A phenylalanine on a surface loop is the landmark of this site, with side chains from the binder's first and third helices gathered around it. The target is a BpLec-like C-type lectin from Toxicofera, possibly one domain of the full protein, and the binder is a 63-residue minibinder. All structures and binding effects here are computed, not measured at the bench.

Target sequence: MGLSMYIGLCCLGILITNPFLGAKAASCNRDWLQKQGNCYGYFDQRLSWDDAELECQSYGPGCHLASILSSQESSLVSAYVKDKQGSSSHVWMGLRDISGKRRWRWADESTYNYKAWMAHQPDNSRKIEHCVELTKFSGFKLWNDNFCGNLNAYICKYQL

Starting binder: QPMSVNEVYDIFHKMSRPELIKLYRKLKERQEALAKAPDTEENRRKRDQVEMMIWIVKKLLAQ

Predicted structure:
Amino acid sequence: MGLSMYIGLCCLGILITNPFLGAKAASCNRDWLQKQGNCYGYFDQRLSWDDAELECQSYGPGCHLASILSSQESSLVSAYVKDKQGSSSHVWMGLRDISGKRRWRWADESTYNYKAWMAHQPDNSRKIEHCVELTKFSGFKLWNDNFCGNLNAYICKYQL
Amino acid sequence: QPMSVNEVYDIFHKMSRPELIKLYRKLKERQEALAKAPDTEENRRKRDQVEMMIWIVKKLLAQ
């Protein structure tokens, strides 16, 4: 709706546009990766998990910290992050333990079936709520649970 | 061949807390030494490995 809607209202010769007129076919946000009907955005800004999730949600309807639901998607995401990053941050993705009871849920509410935990993760010694990062030490293929207040780069995802 | 994150974790997670604290001190000393070393591909690889090892030790000590 934003600025282009205001411009249309202020100028008689300009049609009032809705956000759909700029998208001829469904397409991802500018500079986001499009693959197999999904859009992925990597962001170098280091945020807590909760702040990163809010940033992802701000980029559009249905956008969340990314789920990874297959080994094929894991390979795609890891390659994308590796190309975009160049820096040495772990990367938040959309998995967290909601209640501290080791109940892992995706932020986008996808079914939790695919697992790529680092060895010995997650374990029973956790005493606080945990969030899940892609570890740079595995080339962003393996998962580590960590304190949600830690500051990481993050990856967002939505479906077209 | 450099050790993977899983291989290092498998070794370190078996160590006692006092052993991990001693290892942390040695790894920090090595990290400081490597920070002064020339910027070669071999030294970048060594720095990455030490960084990974420190990260694993800190994660285990936080459990």

Helix 1 lies along the target's Met118 to Gln121 loop and reaches Phe137, while helix 3 meets target His90, Lys136, Phe137, Asn144 and Asp145. Each round mutates the template, meaning the best design so far.

## Round 1

E51L replaces a helix 3 glutamate that forms a salt bridge with target Lys136 and touches Phe137. Q63M replaces the C-terminal glutamine, which hydrogen-bonds to target Asp123. With both, the binder's predicted hold is essentially unchanged, so the starting design remains the template.

Leu51 still touches Phe137, but Met63 finds no lasting partner. Both polar contacts look dispensable here, unless opposing effects cancel.

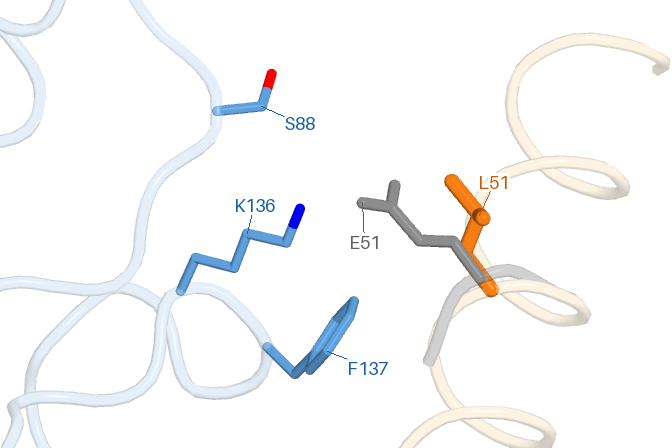
E51L near target Lys136 and Phe137, with the old side chain gray, the new one orange and target residues blue. In every panel, a dashed line is a polar contact in that particular model; the text goes by what most predictions agree on, which may be fewer bonds.

## Round 2

Y9M and H13Y sit in helix 1. Both old residues contact target His120, and Tyr9 also touches Met118 and hydrogen-bonds to Gln121. In the model, the pair seems to help binding greatly, and it joins the template.

Met9 rests against target Ala119 and His120, and Tyr13 against His120. A flexible methionine beside a larger aromatic ring may fit the histidine better, though neither mutation can be credited alone.

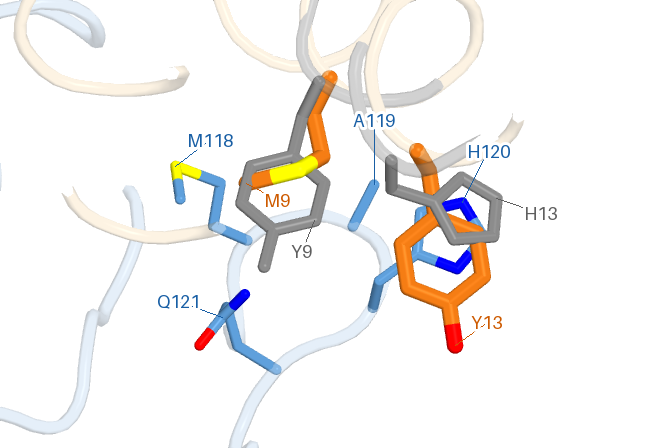
Y9M and H13Y beside target Met118, Ala119, His120 and Gln121.

## Round 3

V8A shortens a helix 1 valine with no steady target contact, and D10R replaces an aspartate that hydrogen-bonds to target His120. The mutant is expected to bind less avidly than the template and is dropped.

Ala8 stays off the target, while Arg10 trades the hydrogen bond for contact with target Ala119. That trade could be the cost, as could poorer packing within the binder.

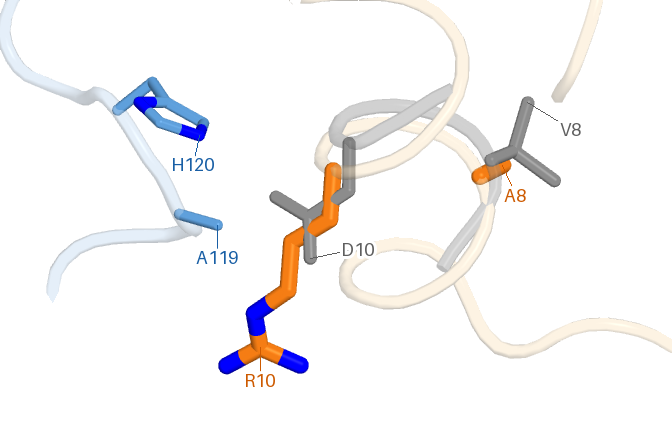
D10R and V8A, with target Ala119 and His120.

## Round 4

V5Q alters a helix 1 valine nestled against target Met118, Phe137 and Ser138. K59Y replaces a helix 3 lysine that salt-bridges to target Asp123 and Asp145 and hydrogen-bonds to Gln121, Asn144 and the Asp145 backbone. With these, the modelled hold loosens, and the template stands.

Gln5 gains hydrogen bonds to target Thr135 and the Ser138 backbone, and Tyr59 keeps the lysine's hydrogen-bond partners, but the salt bridges disappear. Losing a positive charge beside the aspartates, or putting an amide in a greasy spot, may outweigh the gains.

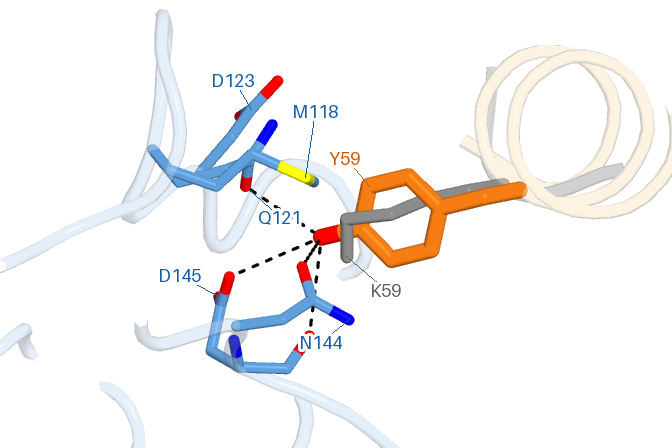
K59Y among target Gln121, Asp123, Asn144 and Asp145.

## Round 5

E7Q neutralizes a helix 1 glutamate with no regular target partner, and Q63R replaces the glutamine bonded to target Asp123. Computationally, these seem not to matter for binding, and neither is kept.

Gln7 remains uninvolved, and Arg63 touches Asp123 without a salt bridge. The chain end may be too mobile to profit from the charge.

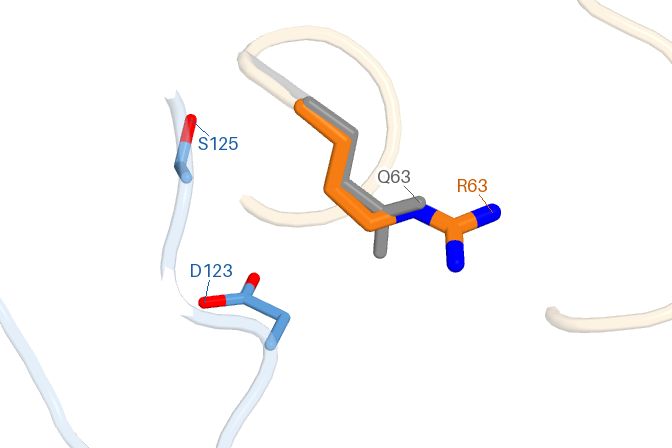
Q63R near target Asp123 and Ser125.

## Round 6

M9L changes the methionine lying against target Ala119 and His120. A62W enlarges a helix 3 alanine that only grazes target Ser125 and Arg126. This mutant is predicted to bind far less avidly than the template and is discarded.

Leu9 contacts target Met118 and Ala119 but loses His120, and Trp62 leans on Arg126. Branched leucine may lack methionine's reach, although the bulky tryptophan could also contribute.

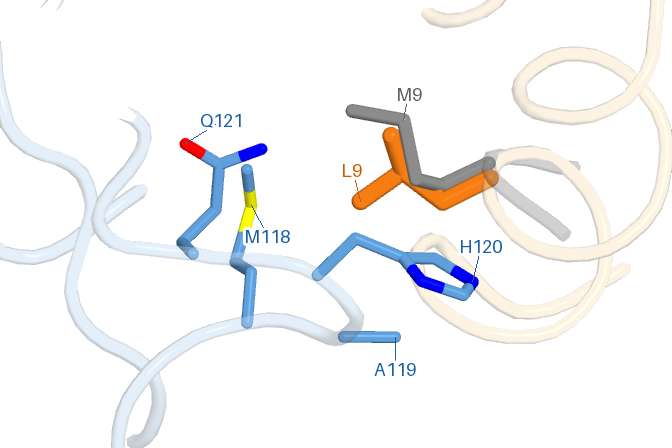
M9L beside target Met118, Ala119 and His120.

## Round 7

A62L and Q63S change the binder's last two residues, where Ala62 skims target Ser125 and Arg126 and Gln63 bonds to Asp123. With them, the predicted grip loosens, so the template stays.

Leu62 only brushes Arg126, and Ser63 hardly reaches Asp123 or Ser125. The hydrogen bond is gone, but rounds 1 and 5 lose it without penalty, so the contacts don't explain this well.

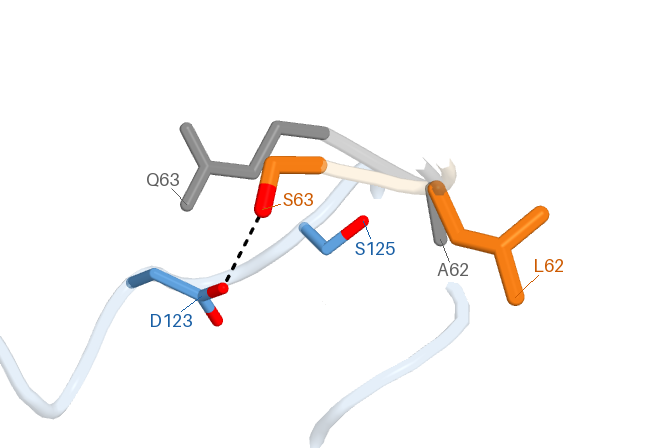
Q63S and A62L near target Asp123 and Ser125.

## Round 8

Y13Q removes the ring resting on target His120, and M52Y replaces a helix 3 methionine touching target Phe137. In the prediction, the pair seems to hurt binding badly and is not carried forward.

The binder cannot be placed reliably, so there are no new contacts to read. Losing the ring at 13 and crowding at 52 are both plausible causes.

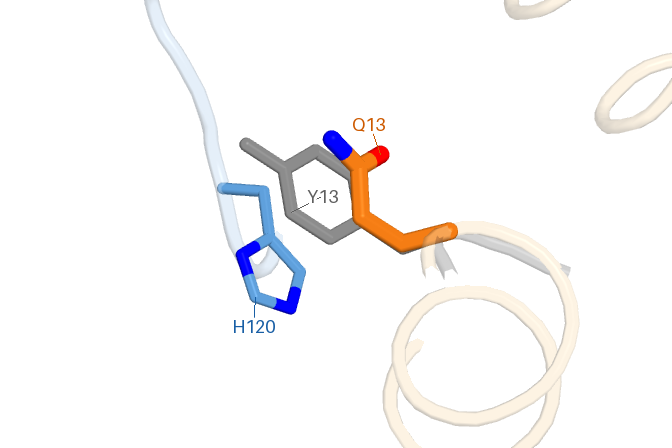
Y13Q with target His120.

## Round 9

Y13N puts a short amide in place of the tyrosine on target His120, while Q63L replaces the glutamine bonded to target Asp123. The mutant is expected to bind much less avidly, leaving the template as it is.

Asn13 still touches His120, Leu63 just skims target Arg126, and binder Ala62 gains a backbone hydrogen bond to that arginine. Since position 63 tolerates methionine and arginine, the missing aromatic surface is the likelier cause.

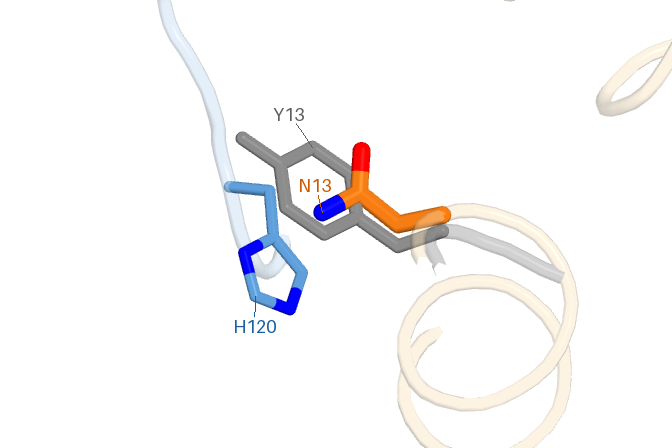
Y13N with target His120.

## Round 10

M9L again replaces the methionine on target Ala119 and His120, now alongside D10E, which lengthens the aspartate bonded to His120. With these, the computed hold weakens, and both are dropped.

Glu10 keeps the hydrogen bond and also lies against His120, whereas Leu9 once more leaves His120 for Met118. The repeated shift suggests that leucine suits this position less well than methionine.

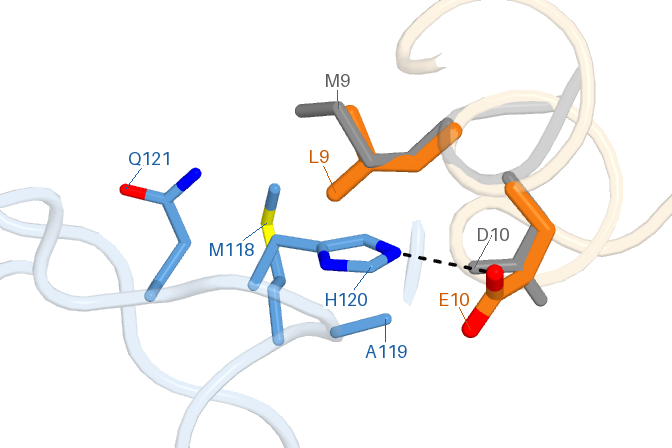
M9L and D10E beside target Met118, Ala119 and His120.

## Round 11

N6F replaces a helix 1 asparagine that hydrogen-bonds to the backbone of target Ala119. D48E extends a helix 3 aspartate at the fringe of target Phe137. As modelled, they seem to hurt binding severely, so the template is unchanged.

Glu48 stays peripheral. Phe6 contacts target Met118, Ala119 and Leu142, but the backbone bond is lost. Binder Val5 also loses Met118, Met9 loses His120, and Lys59 loses its Asp123 salt bridge, suggesting that the ring wedges the interface out of position.

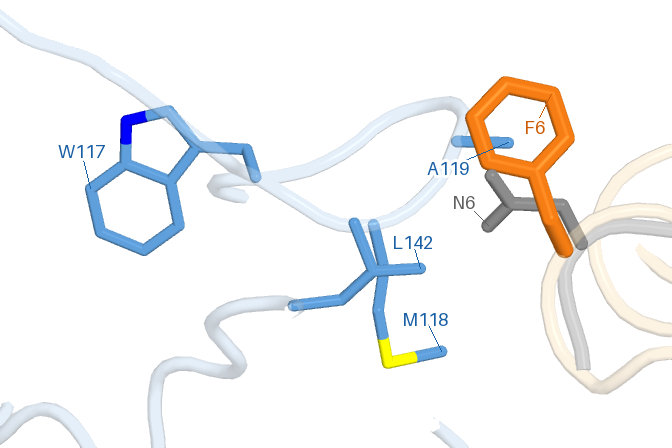
N6F among target Trp117, Met118, Ala119 and Leu142.

## Round 12

D10R again replaces the aspartate bonded to target His120, and K58E reverses the charge of a helix 3 lysine with no steady target contact. The mutant is predicted to bind far more avidly and becomes the template.

Arg10 lies against target Ala119, and Glu58 stays off the target, so the contacts don't explain the gain. D10R also appears in the unfavorable round 3, so the accompanying mutation matters. Glu58 might improve charge balance, Ala8 might have masked a benefit, or both.

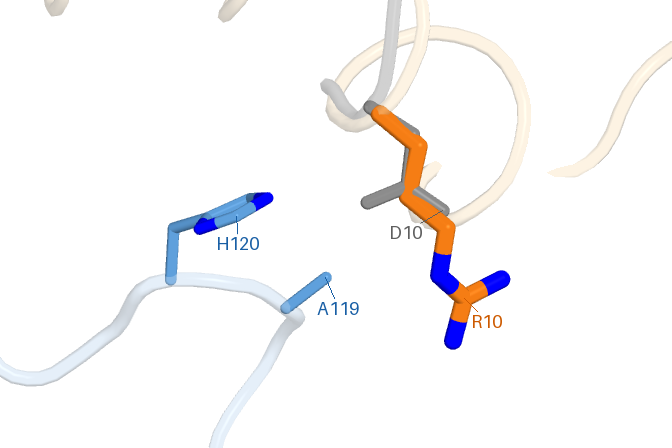
D10R beside target Ala119 and His120.

## Round 13

Y13R replaces the tyrosine on target His120, and E51L removes the glutamate that pairs with target Lys136 and touches Phe137. With both, the predicted hold loosens sharply, and neither is kept.

Arg13 still contacts His120, and Leu51 keeps only Phe137. E51L is tolerated in round 1, on an earlier template, so suspicion falls on arginine as a poor substitute for the ring.

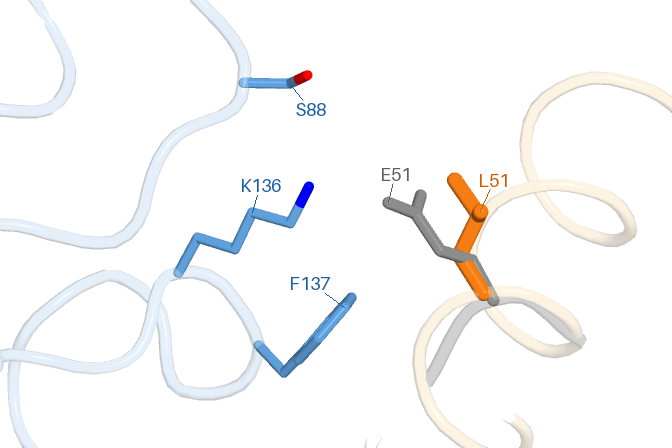
E51L near target Lys136 and Phe137.

## Round 14

W55F shrinks the helix 3 tryptophan that hydrogen-bonds to target His90 and sits among His90, Met118, Phe137 and Asn144. Q63V replaces the glutamine bonded to target Asp123. In the model, these seem to make little difference to binding, and the template stays.

Phe55 keeps the same neighbors and Val63 still touches Asp123, both without hydrogen bonds. Aromatic packing probably matters more at 55 than the indole's bond.

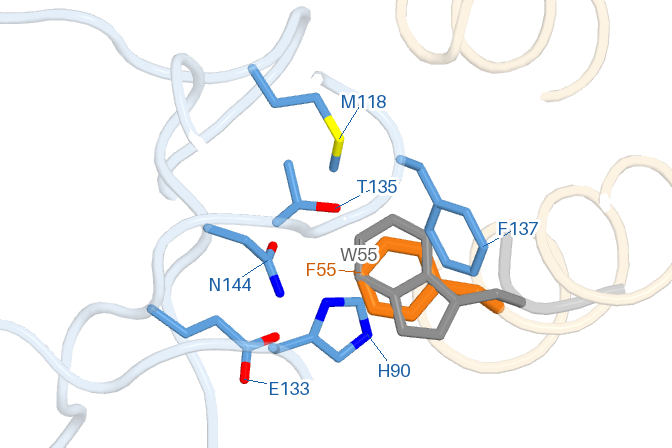
W55F among target His90, Met118, Phe137 and Asn144.

## Round 15

Y13Q again takes the ring off target His120, while M52I swaps the methionine on target Phe137 for a branched side chain. This mutant is expected to bind far less avidly than the template and is set aside.

Both new residues keep those partners, while binder Ile56 gains target Met118 and binder Val5 loses Ser138. Every replacement of Tyr13 accompanies a large loss, which implicates the ring, though none is tested alone.

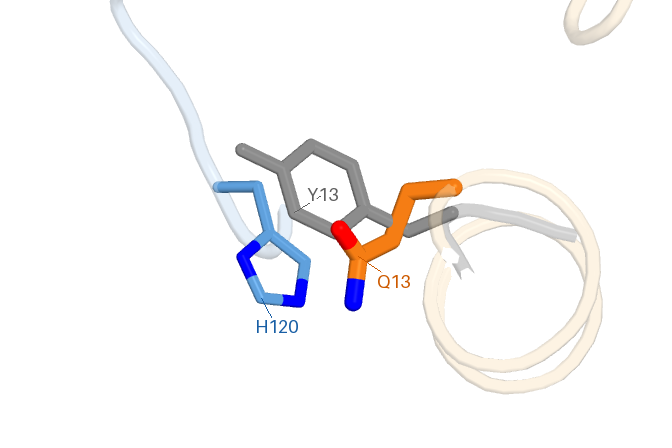
Y13Q with target His120.

## Round 16

N6G removes the side chain bonded to the target's Ala119 backbone, and E51D shortens the glutamate paired with target Lys136. With these, the computed hold loosens greatly, and the template stands.

Gly6 scarcely reaches Ala119, and Asp51 touches target Phe137 without the salt bridge. That bridge looks expendable in round 1, so the lost backbone bond and glycine's weak helix propensity are the likelier explanations.

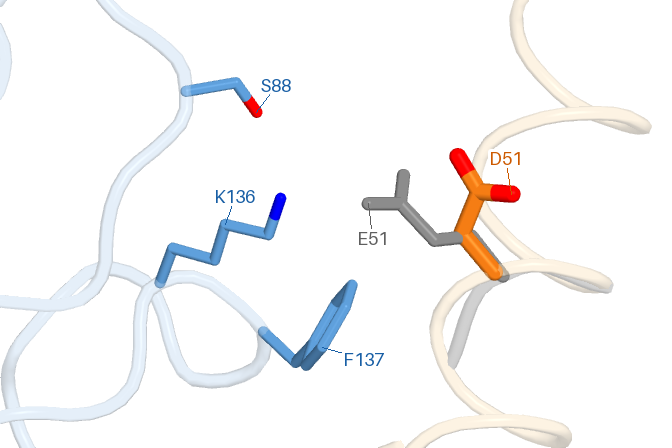
E51D near target Lys136 and Phe137.

## What the target wants

The best design comes from round 12 and carries Y9M, D10R, H13Y and K58E. It is predicted to bind far better than the start, with a confidently modelled interface.

Final binder: QPMSVNEVMRIFYKMSRPELIKLYRKLKERQEALAKAPDTEENRRKRDQVEMMIWIVEKLLAQ

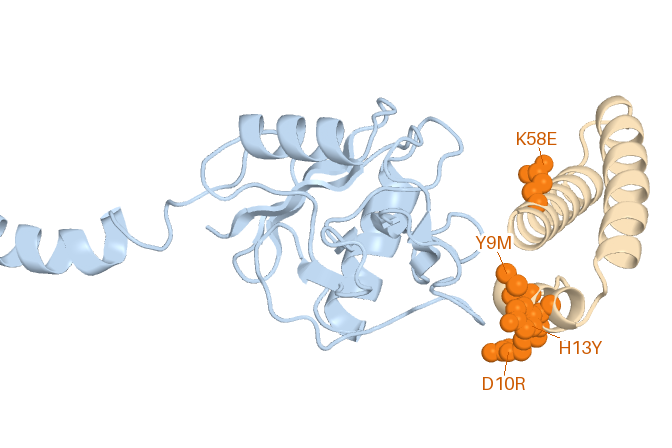
The final complex, with the target pale blue, the binder pale orange and side chains that differ from the start as orange spheres.

Because the mutations come in pairs, preferences at single positions are inferences. The predictions favor a close fit of helix 1 to target Ala119 and His120: an asparagine at 6 to bond to the backbone, a flexible methionine at 9 and an aromatic tyrosine at 13. Arg10 is favored together with Glu58, with Val8 left in place.

Around target Phe137, they favor keeping binder Val5 and Met52, along with an aromatic ring at 55, either tryptophan or phenylalanine. Binder Lys59 supplies a positive charge for target Asp145 and hydrogen bonds for Gln121 and Asn144. The salt bridge at binder position 51 and the hydrogen bond at 63 look negotiable.

The predictions argue against leucine at 9, amides or arginine at 13, and glycine or phenylalanine at 6, and more tentatively against extra bulk at 62.